The starting design was a 72-residue minibinder against the photosystem II assembly factor Psb28, and it sat on its target in two places at once. One of its strands ran along the edge of a target strand, while its first helix lay against a target helix. Every statement about binding here comes from computed structures and their rankings, and nothing was measured in a laboratory.

Target sequence, which may be one domain of the protein: MGAMAEIQFIRGINEEVVPDVRLTRARDGSSGQAMFYFDNPKIVQEGNLEVTGMYMVDEEGEIVTRDVNAKFINGQPVAIEATYTMRSPQEWDRFIRFMDRYAASHGLGFQKSENS

Starting binder sequence: MESIEIESIEIDGELFVTLKMTSESGNLSESIEEFDEIVEKIAEKYGLEIVRTEMEFNPNRFEFKAILKPKQ

Structure prediction before any mutation:
């Protein structure tokens, strides 16, 4: 039933659209930033614009960011952007573990040529 | 698929070196470790220090980029 890792804009409701994620990390790992871009996510399609944050949920608990913004074209919401800032190597490592699980849960991992 | 590109550019009299790696297979954590090892070897070989790293994740691939500059 529950996936190993999910992203939610409303607690308990999994967002099924997979985002593009861009990560930036300082050279010593002391800080980093993740920027998520959800193209036409399900919550936007359903017309619910009361997004108060983004919840990254896995077996270790949840990671929360409130830096979440809808993007509009011609007055219609078409995307959500979210930013999560990491301020320690521990937060970076925790986030990477989430991303590993998320990728595995949604079949987004790299596909190797196993039998070539 | 894995590819590695190295470029240099001068900005305001400072030399910067960009190393890019694209990987279409493997685990995210393992890919980050591999990239970090490559960046460190190149930095040591050419006397560079790491300024920052960036990566981009999407359903099909991971892209990694490191920005380096000559050691003082």
């Amino acid at each position: 039933m529950g996936a190993m890792a999910e992203i939610q804009f409303i607690r308990g409701i999994n967002e099924e659209v997979v985002p593009d994620v861009r990560l930036t990390r300082a050279r010593d790992g002391s800080s980093g930033q993740a920027m998520f871009y959800f193209d036409n996510p399900k919550i936007v399609q359903e017309g619910n614009l009361e997004v108060t944050g983004m919840y990254m949920v896995d077996e270790e608990g949840e990671i929360v960011t409130r830096d979440v913004n809808a993007k509009f074209i011609n007055g219609q919401p078409v995307a959500i952007e979210a930013t999560y800032t990491m301020r320690s190597p521990q937060e970076w490592d925790r986030f990477i573990r989430f991303m590993d699980r998320y990728a595995a849960s949604h079949g987004l991992g790299f596909q190797k040529s196993e039998n070539s | 698929m894995e590819s590695i590109e190295i470029e240099s550019i001068e900005i305001d009299g400072e030399l910067f070196v960009t190393l890019k790696m694209t990987s279409e297979s493997g685990n995210l954590s393992e890919s980050i470790e591999e990239f970090d090892e490559i960046v460190e070897k190149i930095a040591e070989k050419y006397g560079l220090e790491i300024v920052r790293t960036e990566m981009e994740f999407n359903p099909n691939r991971f892209e990694f980029k490191a920005i380096l500059k000559p050691k003082q």

The binder's third strand carried much of the predicted contact. Thr53, Met55 and Phe57 made backbone hydrogen bonds with the target's Arg25, Leu23 and Val21, and Phe57 also reached the target's Met99. At the strand's near end, Glu49 formed a salt bridge with the target's Arg27. On the binder's helix, Leu28 and Ile32 covered the target's Ile96, Leu28 also met Met99, Ser29 hydrogen-bonded to Asp100, and Asp36 paired with Arg25. In each round below, replacements were made on the template, meaning the best design so far.

The first round put leucine in place of Glu56, a residue on the third strand that only brushed the target's Val21 and Arg22. Predicted call: no difference. The template stayed as it was. Leu56 still made only light contact with Val21, and Ser29 lost one of its hydrogen bonds to Asp100. The new side chain probably found too little surface to matter.

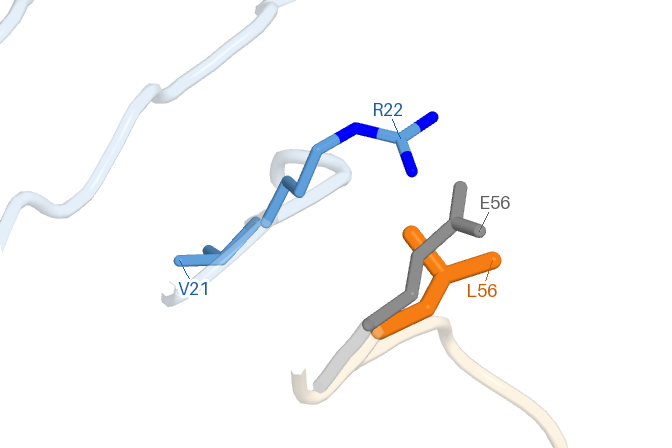
Close-up of leucine (orange) in place of the binder's Glu56 (gray), with the target's Val21 and Arg22 in blue. In every panel, a dashed line is a polar contact in that particular model; the discussion ignores those that don't recur across predictions.

The second round made three replacements in the binder's loops: glycine in place of Ser25, arginine in place of Pro59 and lysine in place of Asn60. The old residues had only light contacts, Ser25 with the target's Phe110 and Gln111, Pro59 with Asp20 and Leu108, and Asn60 with Phe110. Once these were introduced, the binder became, by prediction, a tighter binder, and this triple variant was the new template. Gly25 gained a backbone hydrogen bond with Gly109, Arg59 made others with Gly109, Phe110 and Gln111 while lying against Val18, and Lys60 rested on Gln111. Losing proline, whose ring restricts the backbone, may have helped, but the three were not separated.

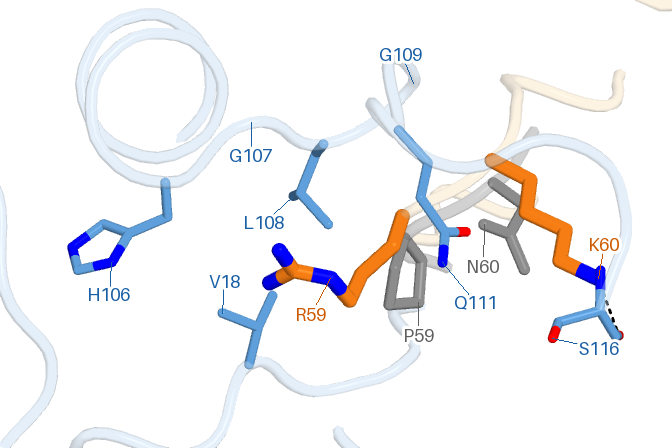
Close-up of arginine in place of Pro59 and lysine in place of Asn60, near the target's Val18, His106 to Gly109, Gln111 and Ser116.

The third round combined arginine in place of Ile32, tyrosine in place of Glu54 and arginine in place of Lys60. Ile32 had covered the target's Ile96 from the helix, Glu54 had skimmed Leu23 and Thr24, and Lys60 had lain on Gln111. Carrying all three, the binder was probably a far weaker binder than the running best, so the template was kept. The prediction did not settle on a placement for this variant, leaving no new contacts to read. Putting a charge where Ile32 had met a greasy residue is a plausible contributor.

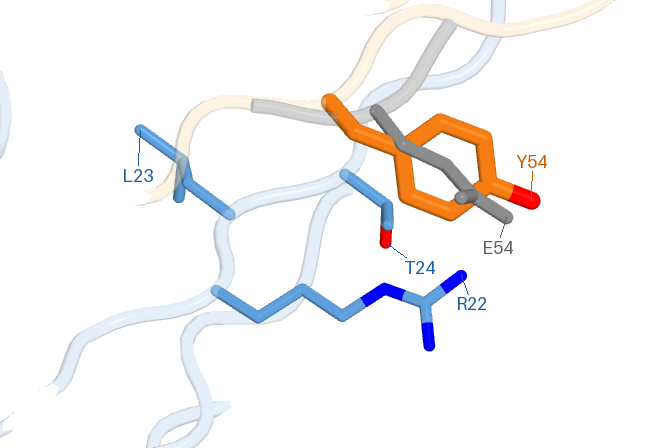
Close-up of tyrosine in place of Glu54, with the target's Arg22, Leu23 and Thr24.

The fourth round placed tyrosine at three positions, replacing Glu56, Phe57 and Lys60. In the template Glu56 sat near the target's Asp20, negative beside negative; Phe57 bonded through its backbone to Val21 and covered Val21 and Leu23; Lys60 touched Gln111. The triple-tyrosine variant's engagement with the target likely faded badly, and the template did not change. No trustworthy arrangement emerged to show why. Tyrosine's added hydroxyl may have suited Phe57's greasy surroundings poorly, though the other two changes could also be to blame.

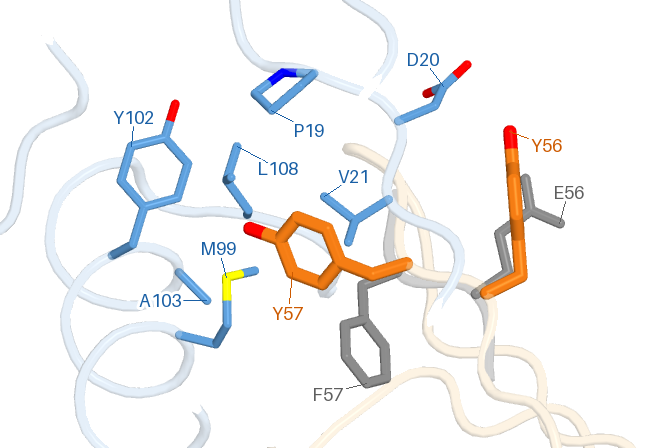
Close-up of tyrosine in place of Glu56 and Phe57, with the target's Pro19, Asp20, Val21, Met99, Tyr102, Ala103 and Leu108.

The fifth round brought in glutamine for Asn27, lysine for Ile32 and lysine for Glu54. Asn27, in the loop before the helix, had hydrogen-bonded to the target's Asp100; Ile32 had covered Ile96; Glu54 had made slight contact with Leu23 and Thr24. Predicted call: worse, by a wide margin. The template stood. Again the model gave no dependable position for the binder. A charged side chain facing Ile96 is a reasonable suspect, but this set did not isolate it.

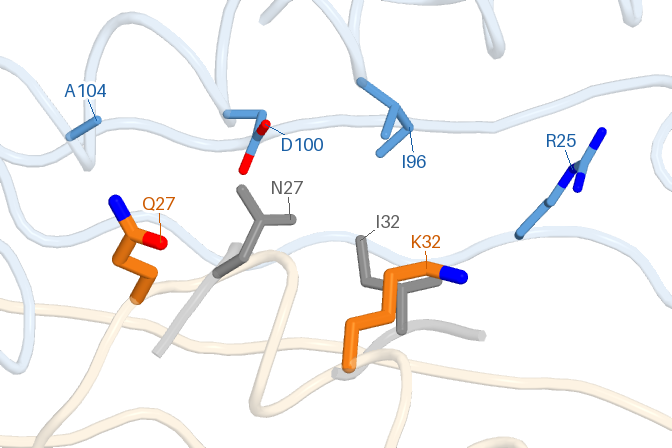
Close-up of lysine in place of Ile32 and glutamine in place of Asn27, with the target's Arg25, Ile96, Asp100 and Ala104.

The sixth round worked along the third strand, with serine in place of Ile50, valine in place of Thr53 and phenylalanine in place of Glu56. Ile50 had grazed the target's Arg27, Thr53 had held its backbone hydrogen bond with Arg25, and Glu56 had sat near Asp20. Once these were introduced, the binder became, in the modelled ranking, neither a tighter nor a weaker binder, and the template was retained. Val53 kept the backbone bond, and Phe56 settled against Asp20 and Arg22, while Arg59 lost its bond with Gln111. Gain and loss may simply have offset each other.

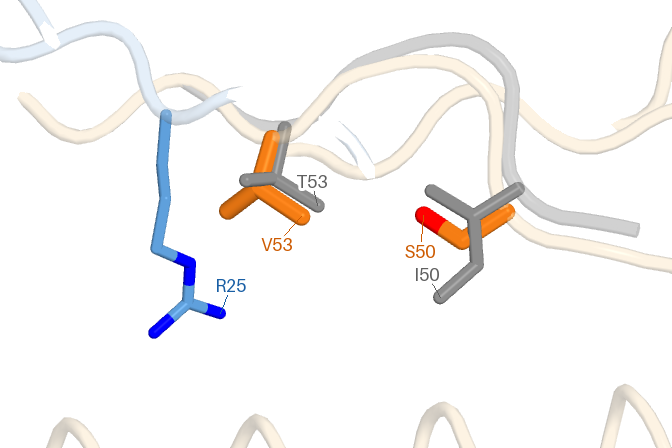
Close-up of valine in place of Thr53 and serine in place of Ile50, with the target's Arg25.

The seventh round tested a single replacement, lysine in place of Phe57. This was the strand residue that bonded to the target's Val21 through its backbone and covered Val21 and Leu23 with its ring. Carrying Lys57, the binder was probably a much weaker binder than the running best, and the template carried on unaltered. The modelled complex was too uncertain to yield contacts. With only one residue changed, the loss can be assigned to it, probably because a charged chain cannot replace a greasy ring there.

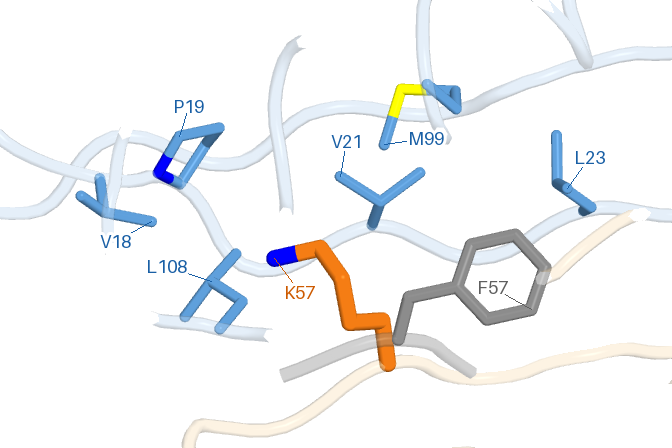
Close-up of lysine in place of Phe57, with the target's Val18, Pro19, Val21, Leu23, Met99 and Leu108.

The eighth round joined asparagine in place of Leu28, tyrosine in place of Thr53 and arginine in place of Asn58. Leu28 had lain on the target's Met99 and Ala103, while Thr53 and Asn58 had made backbone hydrogen bonds with Arg25 and Gly109. This variant's engagement with the target likely fell away sharply, so the template survived. No reliable pose was available for comparison. Polar asparagine was probably a poor match for Met99 and Ala103, though its share of the loss is unknown.

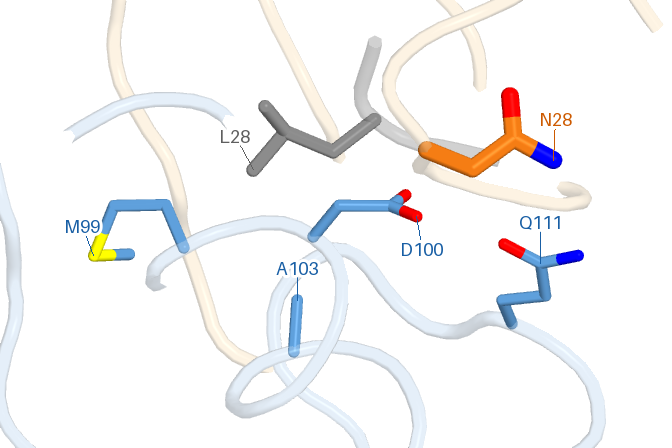
Close-up of asparagine in place of Leu28, with the target's Met99, Asp100, Ala103 and Gln111.

The ninth round returned to the same helix position with one replacement, isoleucine in place of Leu28. The leucine had covered the target's Met99 and Ala103. Predicted call: better. Ile28 entered the template. It kept both contacts and added a hydrogen bond from its backbone to Asp100, although Gly25, Asn27 and Phe57 each lost a contact. The likely reason is that isoleucine preserved the greasy surface while the backbone gained a bond.

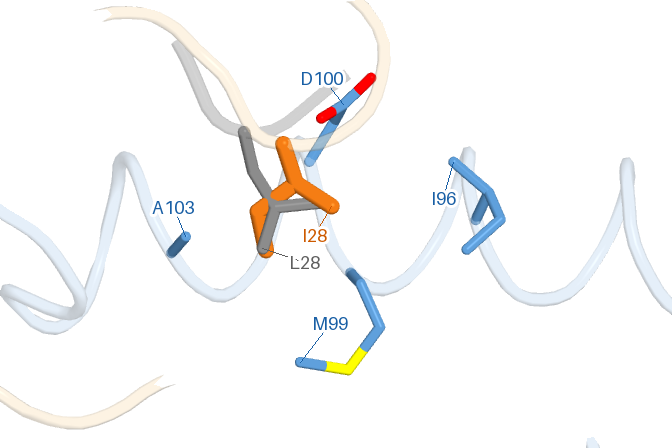
Close-up of isoleucine in place of Leu28, with the target's Ile96, Met99, Asp100 and Ala103.

The tenth round paired valine in place of Thr53 with leucine in place of Glu56. Thr53 had bonded to the target's Arg25 through its backbone, and Glu56 had remained close to the like-charged Asp20. Once both were introduced, the binder became, by prediction, a tighter binder, and the pair joined the template. Val53 kept its backbone bond, Leu56 lay against Arg22, and Asn58 now met Asp20. Removing a negative charge near Asp20 may have helped, but leucine alone had made no difference on the starting design, so the credit stays with the pair.

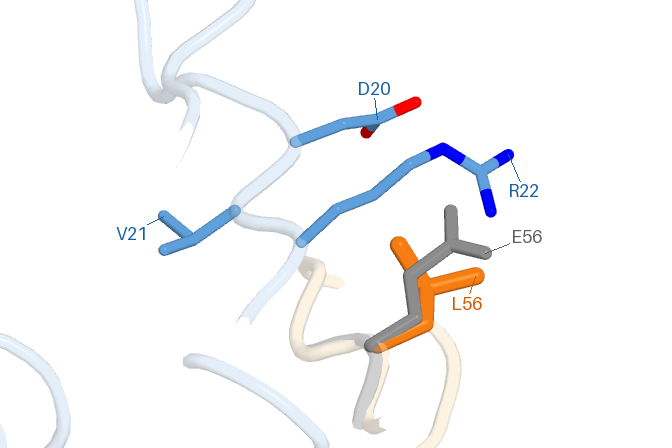
Close-up of leucine in place of Glu56, with the target's Asp20, Val21 and Arg22.

The eleventh round combined lysine in place of Glu24, threonine in place of Asn58 and alanine in place of Arg59. Glu24 had lightly touched the target's Gly109 and Phe110, Asn58 had met Asp20 and bonded to Gly109, and Arg59 had lain on Val18 while bonding to Gly109. Carrying all three, the binder was probably a stronger binder than the running best, and the template was updated. Lys24 covered Phe110, Thr58 kept both of its predecessor's contacts, and Ala59 bonded through its backbone to Phe110. The small alanine probably sufficed because the backbone still made a bond there.

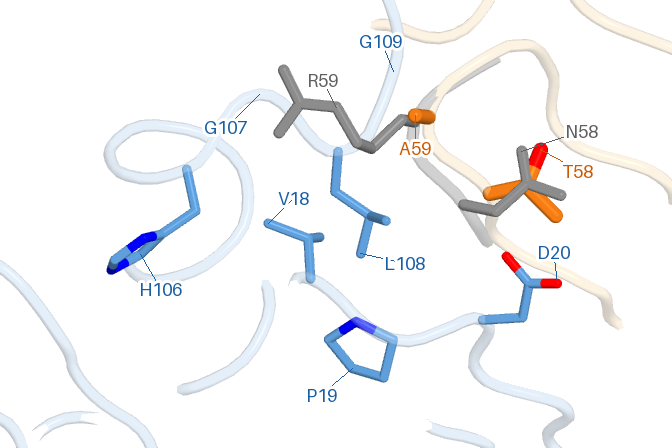
Close-up of alanine in place of Arg59 and threonine in place of Asn58, with the target's Val18, Pro19, Asp20 and His106 to Gly109.

The twelfth round used methionine twice, in place of Lys24 and Phe57. Lys24 had covered the target's Phe110; Phe57 had bonded to Val21 and covered Val21, Leu23 and Leu108. The double variant's engagement with the target likely diminished greatly, and the template remained in force. Met24 lost its steady contact, and Met57 kept the bond to Val21 but gave up Leu23 and Leu108 for Met99. Backbone bonds from Thr58 and Ala59 also disappeared. Methionine, lacking an aromatic ring, was probably an inadequate substitute for Phe57.

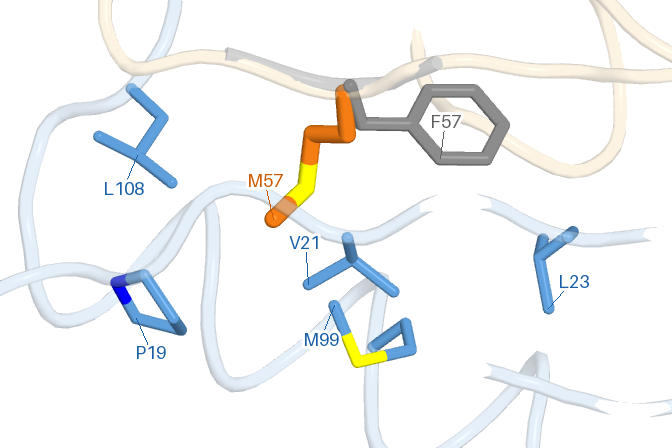
Close-up of methionine in place of Phe57, with the target's Pro19, Val21, Leu23, Met99 and Leu108.

The thirteenth round put valine in place of Ile9, which had no steady contact with the target, and lysine in place of Asn27, which brushed Asp100. Predicted call: no difference. The template was left alone. Lys27 lay more fully against Asp100, an opposite charge, yet the ranking did not move, and the contacts do not explain why.

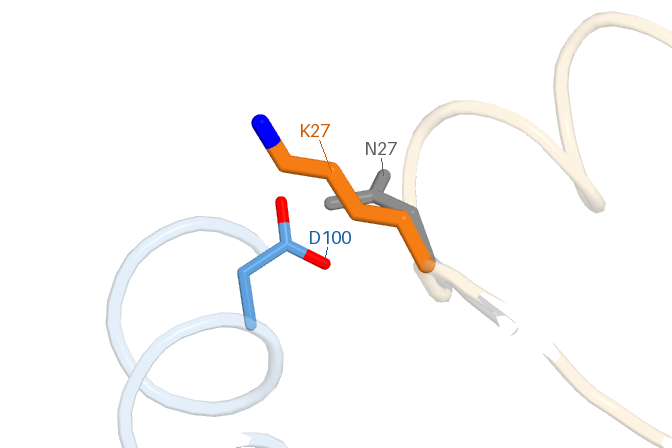
Close-up of lysine in place of Asn27, with the target's Asp100.

The fourteenth round again used lysine in place of Asn27, now with lysine in place of Ala59 and arginine in place of Lys69. Ala59 had bonded to the target's Phe110 through its backbone, and Lys69 had touched nothing steadily. Once these were introduced, the binder became, as computed, neither a tighter nor a weaker binder, so the template held. Lys27 covered Asp100, and Lys59 kept the backbone bond and added Val18. Arg69 came near Arg27, a like charge that may have cancelled some benefit.

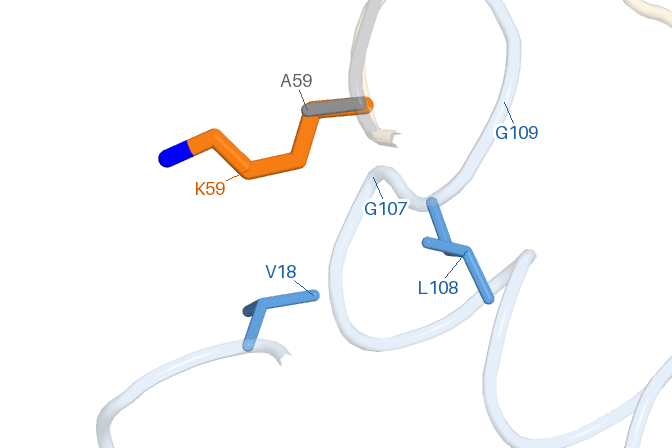
Close-up of lysine in place of Ala59, with the target's Val18, Gly107, Leu108 and Gly109.

The fifteenth round trimmed three greasy residues: alanine in place of Ile28, valine in place of Ile50 and alanine in place of Leu56. Ile28 had covered the target's Met99 and Ala103 and bonded to Asp100, Ile50 had lain on Arg27, and Leu56 on Arg22. Carrying all three, the binder was probably a far weaker binder than the running best, and the template was unchanged. Ala28 kept the backbone bond but lost both side-chain contacts, Val50 still met Arg27, and Ala56 touched little. Lost greasy surface is the likeliest common cause.

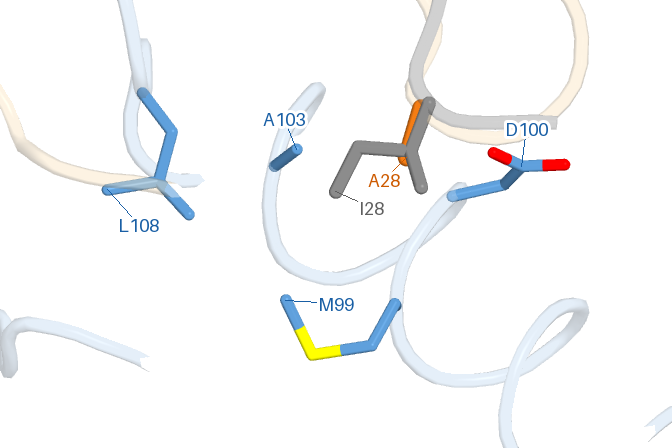
Close-up of alanine in place of Ile28, with the target's Met99, Asp100, Ala103 and Leu108.

The sixteenth round introduced phenylalanine in place of Gly25, histidine in place of Asn27 and tryptophan in place of Asp36. Gly25 and Asn27 had made light contacts, with the target's Gly109 and Phe110 and with Asp100 respectively, while Asp36 had formed a salt bridge with Arg25. This variant's engagement with the target likely weakened severely, and the template was not replaced. Phe25 lay on Gln111 and Trp36 on Arg25 and Arg27, but the salt bridge was gone, as was Val53's backbone bond with Arg25. Losing the charge pairing may have contributed.

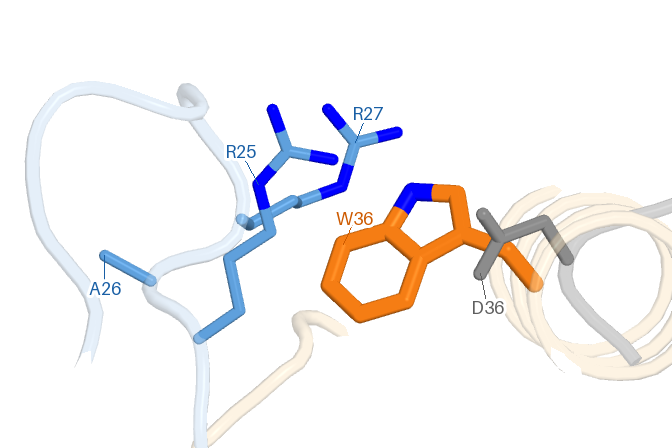
Close-up of tryptophan in place of Asp36, with the target's Arg25, Ala26 and Arg27.

The best design overall was therefore the template from the eleventh round, predicted to be far better than the starting design, with a confidently modelled interface.

Final binder sequence: MESIEIESIEIDGELFVTLKMTSKGGNISESIEEFDEIVEKIAEKYGLEIVRVEMLFTAKRFEFKAILKPKQ

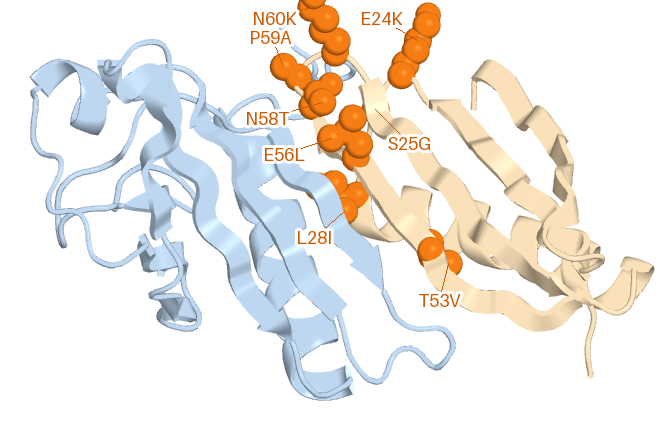
The whole final complex, with the target in pale blue, the binder in pale orange and the side chains that differ from the start as orange spheres.

What this target wanted from a binder, as far as the predictions go, was a strand laid along its residues Val21 to Arg25 and a greasy helix face against Met99 and Ala103. Position 57 gave the clearest lesson. The predictions favored phenylalanine: lysine alone was far worse, and tyrosine and methionine appeared only in sets that failed. At position 28 they favored isoleucine over leucine, while asparagine and alanine both came with large losses, in mixed sets. Met55, never varied, held the strand's center against Leu23.

Valine served at position 53, where the backbone bond to Arg25 mattered most visibly. Leucine at 56 helped only alongside that valine, and alanine there belonged to a losing set. Ile32 is best left greasy, since both charged replacements accompanied heavy losses, and Asp36 is best left acidic to face Arg25, though neither position was tested alone. Around the target's Gly109 and Phe110, the predictions favored Gly25, Lys24, Thr58 and a small residue at 59 that leaves the backbone free to bond. Extra positive charge at position 27, facing Asp100, brought no predicted gain in either set that tried it.